Nanobody variants against an archaeal PIN domain-containing protein, one substitution set at a time

The target is a PIN domain-containing protein from Candidatus Woesearchaeota archaeon (possibly one domain of it): MYFFDTYALFELIKGNRQYDKYKGYALKVCVLNIAELYWGLIKDVGMEESDKWLQKYKFEIITIDYNLILSAVKFRYEHKKQDISLTDSIGYLLAKKYGLKFLTGDKEFENFPNVEFVK

Starting binder, a nanobody (VHH), numbered sequentially along the chain: QVQLVESGGGLVQPGGSLRLSCVASGFTDSNAWMNWFRQAPGKEREFVAGVTGSGSTTYYADSVKGRFTVSRDDAKNTVYLQMNSLKPEDTGVYYCKRIESYGKPSLWGQGTQVTVSS

Structure prediction before any mutation:
Amino acid sequence: MYFFDTYALFELIKGNRQYDKYKGYALKVCVLNIAELYWGLIKDVGMEESDKWLQKYKFEIITIDYNLILSAVKFRYEHKKQDISLTDSIGYLLAKKYGLKFLTGDKEFENFPNVEFVK
Amino acid sequence: QVQLVESGGGLVQPGGSLRLSCVASGFTDSNAWMNWFRQAPGKEREFVAGVTGSGSTTYYADSVKGRFTVSRDDAKNTVYLQMNSLKPEDTGVYYCKRIESYGKPSLWGQGTQVTVSS
Repeated sequence: MYFFDTYALFELIKGNRQYDKYKGYALKVCVLNIAELYWGLIKDVGMEESDKWLQKYKFEIITIDYNLILSAVKFRYEHKKQDISLTDSIGYLLAKKYGLKFLTGDKEFENFPNVEFVK
Repeated sequence: QVQLVESGGGLVQPGGSLRLSCVASGFTDSNAWMNWFRQAPGKEREFVAGVTGSGSTTYYADSVKGRFTVSRDDAKNTVYLQMNSLKPEDTGVYYCKRIESYGKPSLWGQGTQVTVSS
């Protein structure tokens, strides 16, 4: 159903009510979203509590292959004026590849196809 | 301008209690993750306790679990930290931290001093 970008993961975890309806879905992400989430949790609650938070959630991690990375770099370059991150470029293309909607609150994606935009 | 103001700190004997408040001014969004941190002299700030934006989940550092309770009153834009069974190691400046949307810097209060001494 949805690929959760890092923005969406954070907002869901911290209790943003706009994300309540997405709590019933599998948390489909890639490893880079986990890296960004862990970094942010460490800043917010410290390393020890962050480990506990990660253990509470069951992520469905979608693997990234070589060709997808090349496509993501090309996508990012083609949209360089929007200043889209590599992580979001990868997630957006993974969502397209697997028939998922890209769930995000990043304004840069608001008008892209196949996006569920929630702030 | 958005500001967080902590209050309720003071001097208390071991075993005593204090209730800290963090009042947000200029906020229009009560759906924020709110954390308490503390800093003892010569140490880095450490996480103490927090509450999610929905208010349904609270979480605590192991050192305060069972003794401290965090709560929120969204109508007053206020987060509380009830501190019971206080110990000298709880001494420090207590800071309120508001976690903004992903990609935005977090907001900190100026802190309130808590001193637990026999």

Both the structures and the binding outcomes below were computed by structure prediction; none of them was measured.

1. The first variant was S101D. S101 sits in CDR3, where it made only slight contact with the target's Y7, E11 and K14. The thing to know about S101D is that it was predicted to weaken the interaction with the target. The modelled aspartate had no reliable placement, so its contacts can't be read. One plausible reason is that the new negative charge sat poorly near the target's E11, even with K14 close by.

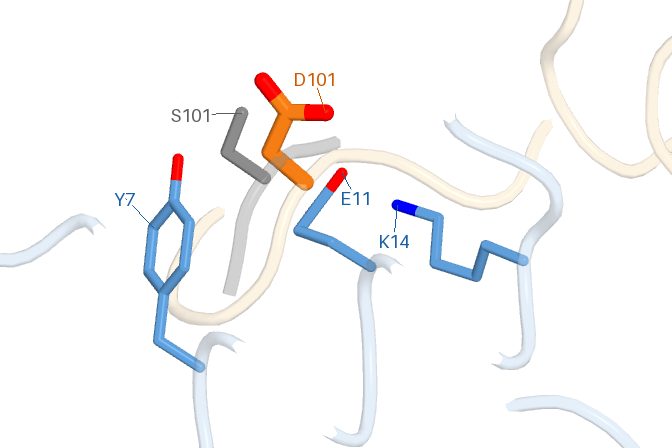
Close-up of S101D, with the old side chain in gray, the new one in orange and the target's Y7, E11 and K14 in blue. In every panel, a dashed line is a polar contact in that particular model; some don't hold up in repeat predictions, and the text doesn't count them.

2. Next came N31D/W33Q, two substitutions in CDR1. N31 hydrogen-bonded to the target's N16 and packed against it, while W33 lay against I13, K14, L41 and W53. Here's what N31D/W33Q was computed to do to this binder: it lowered affinity. Neither new side chain settled into a dependable position. Glutamine has no aromatic surface to offer those target residues, which may be part of the story, but the pair was tried together and the loss can't be assigned to either one.

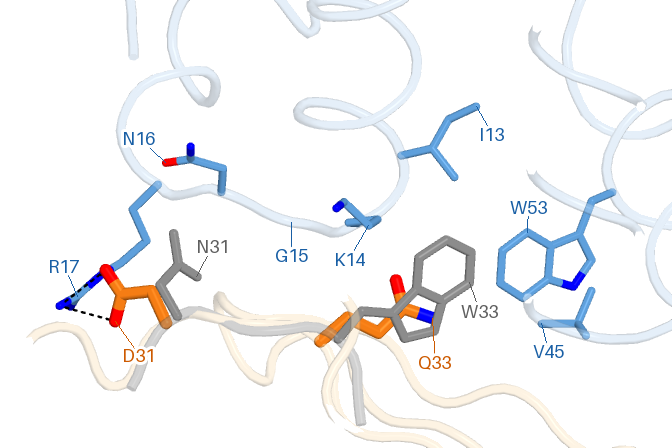
Close-up of W33Q and N31D with the target's I13, K14, G15, N16, R17, V45 and W53.

3. N35S was also in CDR1. The N35 side chain hydrogen-bonded to the backbone of the target's D44. If N35S were tested, it would be expected to come out behind the parent. No trustworthy position emerged for the serine. It is still polar, but it is shorter than asparagine, so it probably could not replace that hydrogen bond.

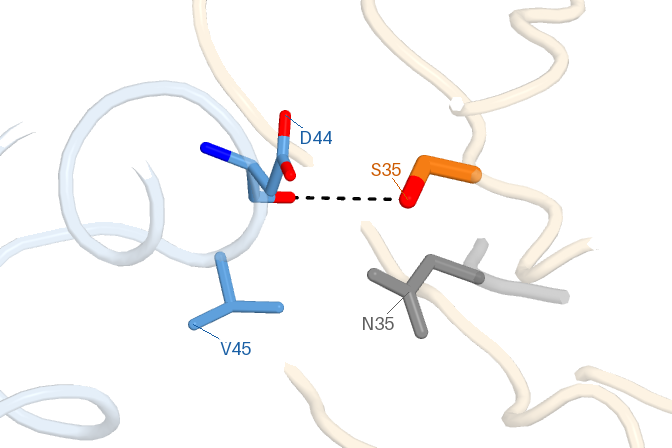
Close-up of N35S with the target's D44 and V45.

4. Y59V changed a CDR2 tyrosine that packed on the target's V45 and W53. The Y59V variant was predicted to bind the target less avidly than the parent. The valine's contacts could not be resolved with any certainty. Valine is hydrophobic, but it has neither an aromatic ring nor a group that can hydrogen-bond, and this spot may need one or the other.

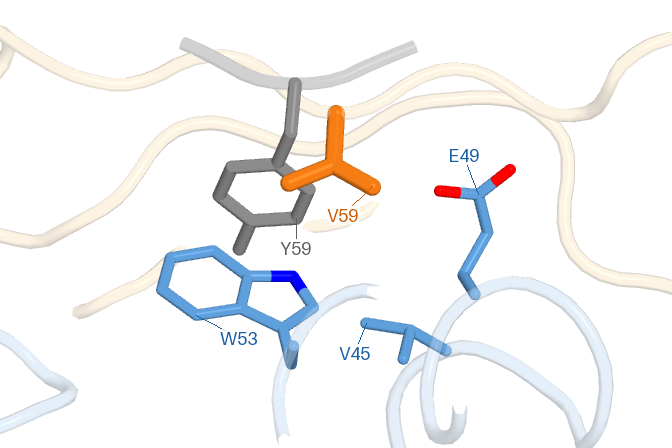
Close-up of Y59V with the target's V45, E49 and W53.

5. G53W put the largest side chain in place of the smallest. G53, in CDR2, shared a backbone-to-backbone hydrogen bond with the target's K14. When G53W was examined, predicted binding to the target was about unaffected by it. W53 on the binder kept that bond and added packing on the target's K14, G15 and N16, and the binder's Y102 picked up a hydrogen bond to E36. Against that, the binder's S54 lost its backbone hydrogen bond with G15 and its packing there. The gains and losses may simply have offset each other.

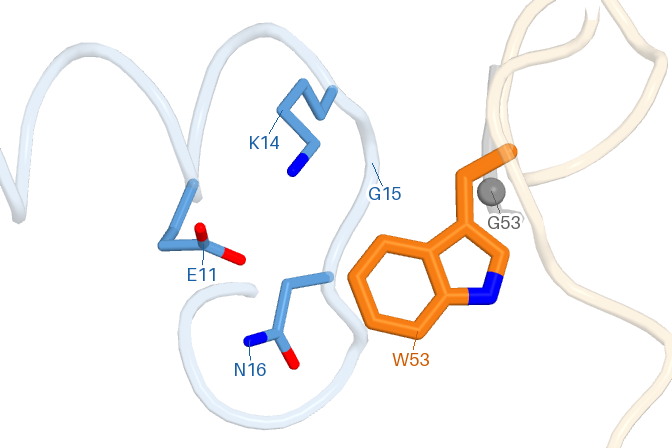
Close-up of G53W with the target's E11, K14, G15 and N16.

6. N35K returned to the CDR1 asparagine whose side chain hydrogen-bonded to the backbone of D44. For variant N35K, predicted affinity decreased relative to the parent. The lysine could not be placed with confidence. A positive charge near the target's D44 sounds attractive on paper, but lysine is longer than asparagine and charged, and it probably did not fit the space that asparagine had filled.

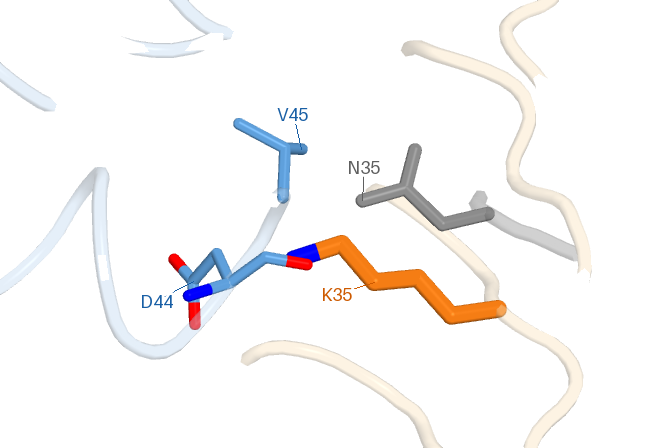
Close-up of N35K with the target's D44 and V45.

7. E100S was a CDR3 substitution. E100 touched the target through its own backbone, which hydrogen-bonded to K14. The thing to know about E100S is that it was predicted to leave the interaction with the target roughly alone. S100 made only passing contact with K14, and the backbone hydrogen bond from the binder's Y102 to E11 also disappeared. The contacts don't explain why those losses carried no visible cost. The result does suggest that the glutamate side chain was not essential.

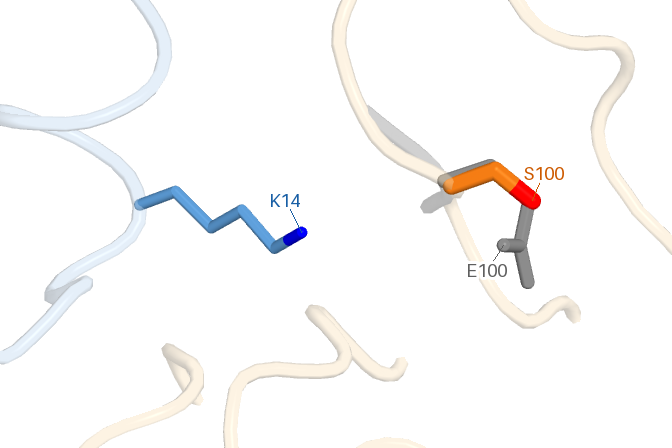
Close-up of E100S with the target's K14.

8. K97D reversed a charge in CDR3. The K97 side chain hydrogen-bonded to the backbone of the target's K43 and formed a salt bridge with D44. Here's what K97D was predicted to do to this binder: it lowered affinity. The model gave no firm position for the aspartate. The likely reason is charge, since an acid at 97 would repel D44 where lysine had attracted it.

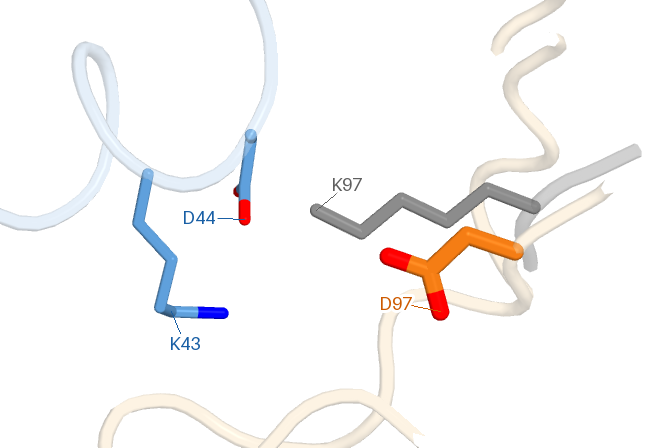
Close-up of K97D with the target's K43 and D44.

9. Y102I swapped a CDR3 tyrosine that packed on the target's T6, Y7 and F10, with its backbone hydrogen-bonded to E11. If Y102I were tested, it would be expected to come out behind the parent. How the isoleucine sat against the target stayed unclear. It is hydrophobic but not aromatic, and it probably made a poorer partner for Y7 and F10.

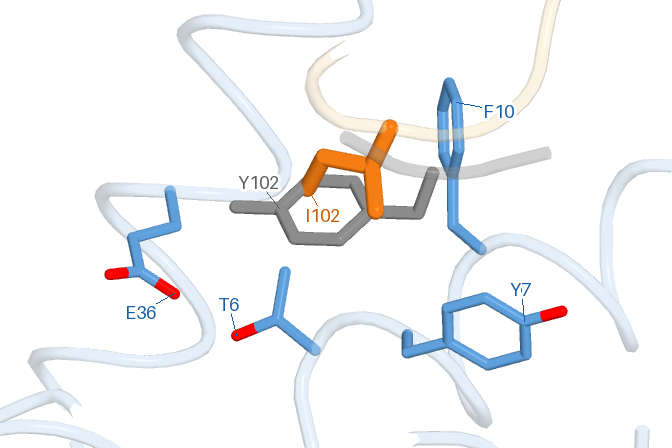
Close-up of Y102I with the target's T6, Y7, F10 and E36.

10. N35Y/Y102W paired a CDR1 substitution with a CDR3 one. N35 held its side-chain hydrogen bond to the backbone of D44, and Y102 packed on T6, Y7 and F10 with its backbone bonded to E11. The N35Y/Y102W variant was predicted to bind the target less avidly than the parent. Neither new residue could be positioned reliably. Both are bulkier than what they replaced, which may have caused trouble, but the pair doesn't show which of them did the harm.

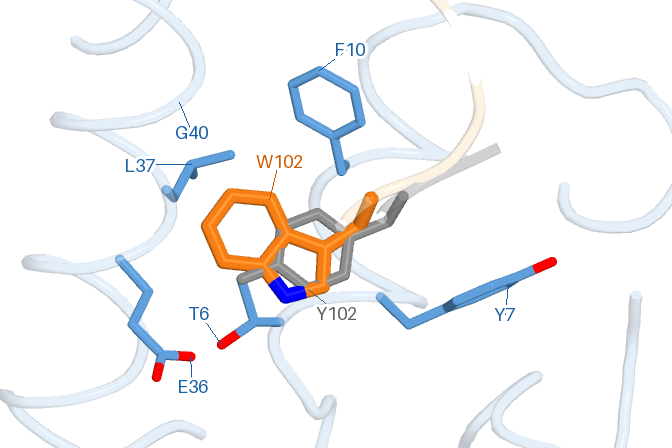
Close-up of Y102W with the target's T6, Y7, F10, E36, L37 and G40.

11. S56D changed a CDR2 serine that had no lasting contact with the target. When S56D was examined, predicted binding to the target was enhanced by it, so it became the new parent. The aspartate made no lasting contact either, so the contacts don't explain the gain. A longer-range pull between its negative charge and basic target residues in the area, such as R17, is possible but unproven.

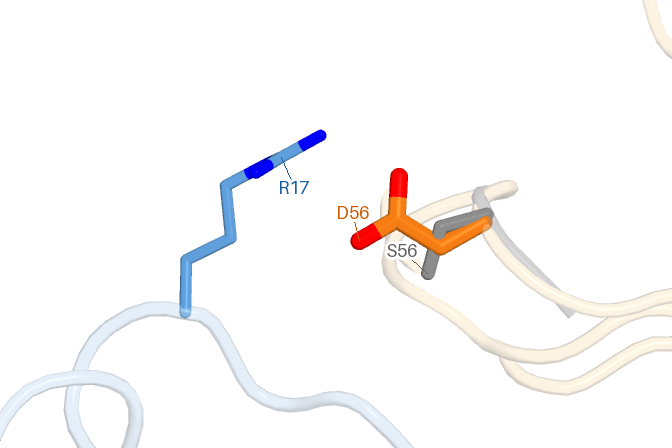
Close-up of S56D with the target's R17.

12. Y102N, now built on the S56D parent, went back to the CDR3 tyrosine that packed on T6, Y7 and F10 and hydrogen-bonded to E11 through its backbone. For variant Y102N, predicted affinity decreased relative to the parent, and by a large margin. No believable placement was found for the asparagine. It is small, polar and not aromatic, which makes it a poor substitute beside the target's F10.

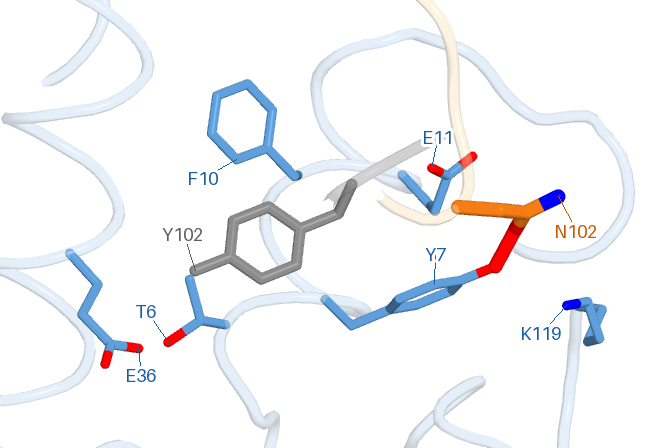
Close-up of Y102N with the target's T6, Y7, F10, E11, E36 and K119.

13. T52F enlarged a CDR2 threonine that packed on the target's W53. The thing to know about T52F is that it was predicted to weaken the interaction with the target. The phenylalanine's position remained uncertain. An aromatic residue near W53 might look like a sensible idea, but the extra bulk probably did not fit there.

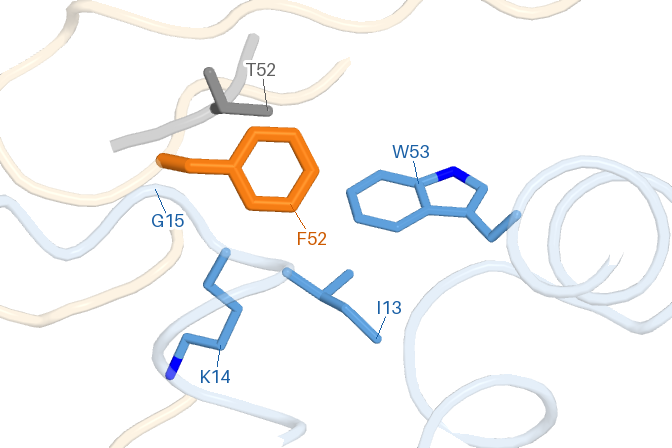
Close-up of T52F with the target's I13, K14, G15 and W53.

14. Y59F removed only the hydroxyl from the CDR2 tyrosine, which in this parent packed on the target's V45, E49 and W53. Here's what Y59F was predicted to do to this binder: it kept affinity about unchanged. F59 packed on the same three residues, while the binder's W33 gained contact with I13 and lost it with L41. Keeping the aromatic ring seems to have been enough, with the hydroxyl adding little.

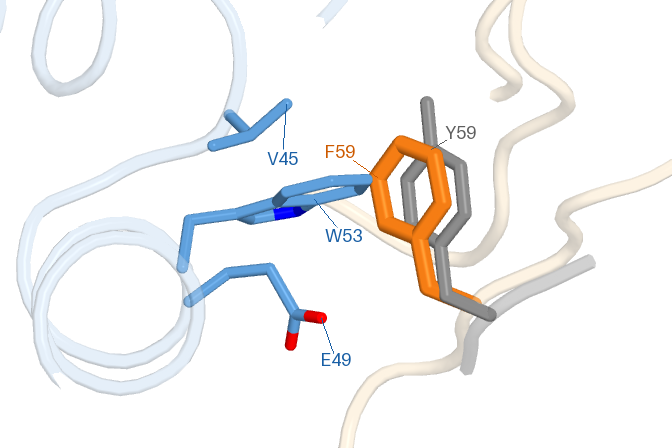
Close-up of Y59F with the target's V45, E49 and W53.

15. S54D/Y59S made two changes in CDR2. S54 packed on the target's G15 and used its backbone to hydrogen-bond with G15 and R17; Y59 packed on V45, E49 and W53. If S54D/Y59S were tested, it would be expected to come out far ahead of the parent, and it became the new one. D54 kept the backbone bonds, also packed on R17 and formed a salt bridge with K23, though it sat close to the like-charged D20. S59 hydrogen-bonded to E49. Elsewhere on the binder, F37 gained packing on V45, T52 gained packing on K14, and D56 gained a salt bridge with K23, while N35 lost its hydrogen bond to D44 and K97 its salt bridge with D44. New polar and charged pairings may account for the gain, but this variant can't divide the credit.

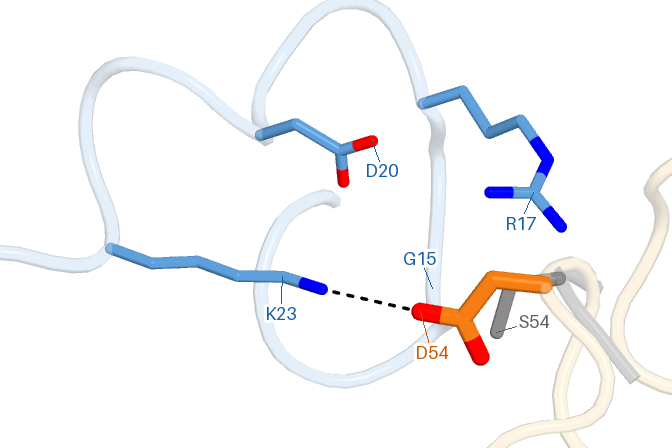
Close-up of S54D with the target's G15, R17, D20 and K23.

16. W33V tested the CDR1 tryptophan on its own. In this parent it packed on the target's K14, L41, V45 and W53. The W33V variant was predicted to bind the target far less avidly than the parent. V33 reached only K14. The binder's I99 gained packing on K14, but F37 lost V45, S59 lost its hydrogen bond to E49, and S106 lost its hydrogen bond to D44. Valine is probably too small to cover the surface that tryptophan had covered.

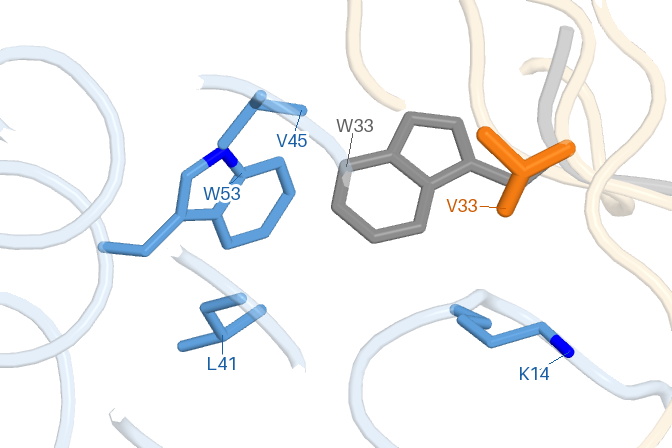
Close-up of W33V with the target's K14, L41, V45 and W53.

17. I99Q put a polar side chain in CDR3, where I99 packed on the target's F10 and D44. When I99Q was examined, predicted binding to the target was diminished by it. Q99 still packed on D44 but no longer on F10, and the hydrogen bonds from the binder's K97 to the backbone of K43 and from S106 to D44 were lost. Glutamine is likely a weaker match than isoleucine for the hydrophobic F10.

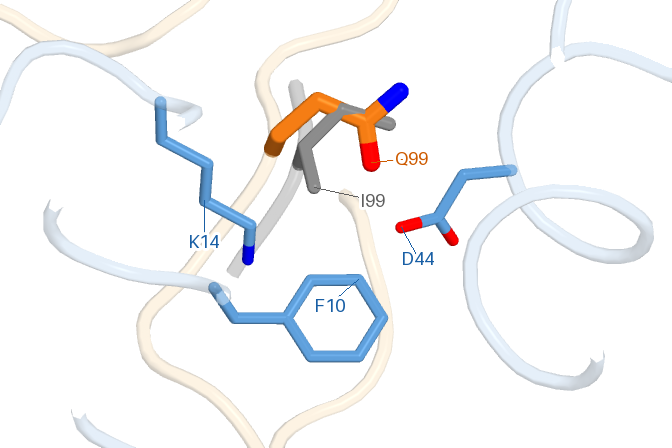
Close-up of I99Q with the target's F10, K14 and D44.

18. G53A added a single methyl group in CDR2, where G53 shared its backbone hydrogen bond with the target's K14. For variant G53A, predicted affinity increased relative to the parent, and it was carried forward. A53 kept the bond. The binder's N31 gained a backbone hydrogen bond to K14 and packing on N16, while D56 lost its salt bridge with K23. The new N31 contacts may have outweighed that loss.

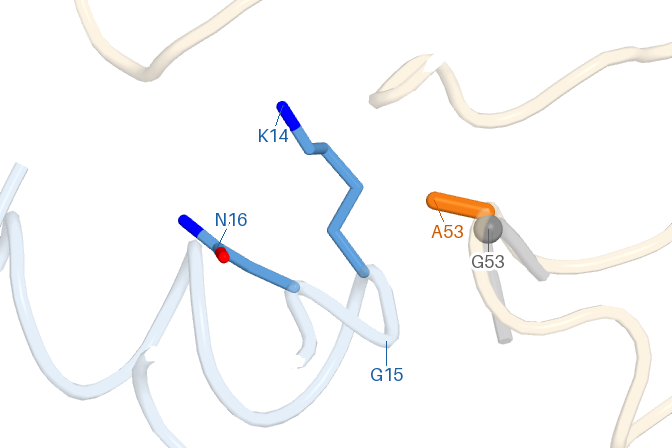
Close-up of G53A with the target's K14, G15 and N16.

19. D54S reversed one of the earlier CDR2 substitutions. D54 packed on the target's G15 and R17, used its backbone to hydrogen-bond with both, and formed a salt bridge with K23 while sitting close to D20. The thing to know about D54S is that it was predicted to leave the interaction with the target about the same. S54 kept the packing and the backbone bonds but lost the salt bridge, and the binder's S101 gained packing on Y7. Attraction to K23 and repulsion from D20 may have roughly cancelled out for the aspartate.

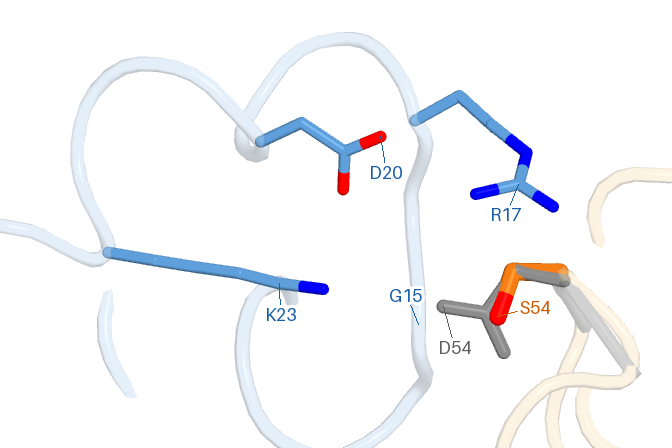
Close-up of D54S with the target's G15, R17, D20 and K23.

The overall best was therefore the parent left standing after G53A, which carries G53A, S54D, S56D and Y59S and is predicted to bind far better than the starting nanobody: QVQLVESGGGLVQPGGSLRLSCVASGFTDSNAWMNWFRQAPGKEREFVAGVTADGDTTSYADSVKGRFTVSRDDAKNTVYLQMNSLKPEDTGVYYCKRIESYGKPSLWGQGTQVTVSS

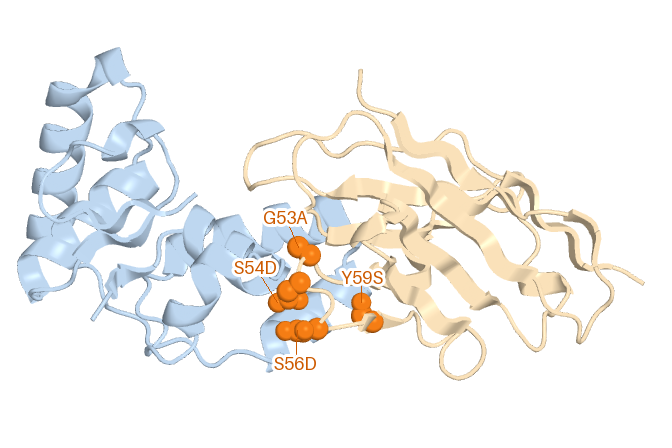
The whole final complex, with the target in pale blue, the binder in pale orange and the side chains that differ from the start as orange spheres.

What does this target want from a binder? The predictions favor large hydrophobic or aromatic side chains at a few anchor points. Keep tryptophan at 33, where it covers the target's K14, L41, V45 and W53, and tyrosine at 102, where it meets T6, Y7 and F10. Isoleucine and asparagine both did worse at 102; tryptophan did too, but only alongside N35Y. At 99, keep a hydrophobic residue facing F10.

Near the target's D44, the predictions favor lysine at 97 and argue against an acid there. Asparagine is the safest choice at 35, since serine and lysine both lost ground, although its hydrogen bond was absent from the final model and its exact role is unclear.

CDR2 calls for more nuance. Position 53 should stay small: alanine helped, while tryptophan gained nothing over glycine. Threonine at 52 was preferred to phenylalanine. Position 59 accepted tyrosine or phenylalanine about equally and disfavored valine, and serine there was part of the largest single step. Because returning 54 to serine later cost little, Y59S may have supplied much of that gain, but it was never tried alone. Aspartate at 56 is favored, for reasons the contacts don't show, while 54 tolerates either serine or aspartate.

In CDR3, the side chain at 100 looks replaceable, whereas an acid at 101, near E11, is best avoided.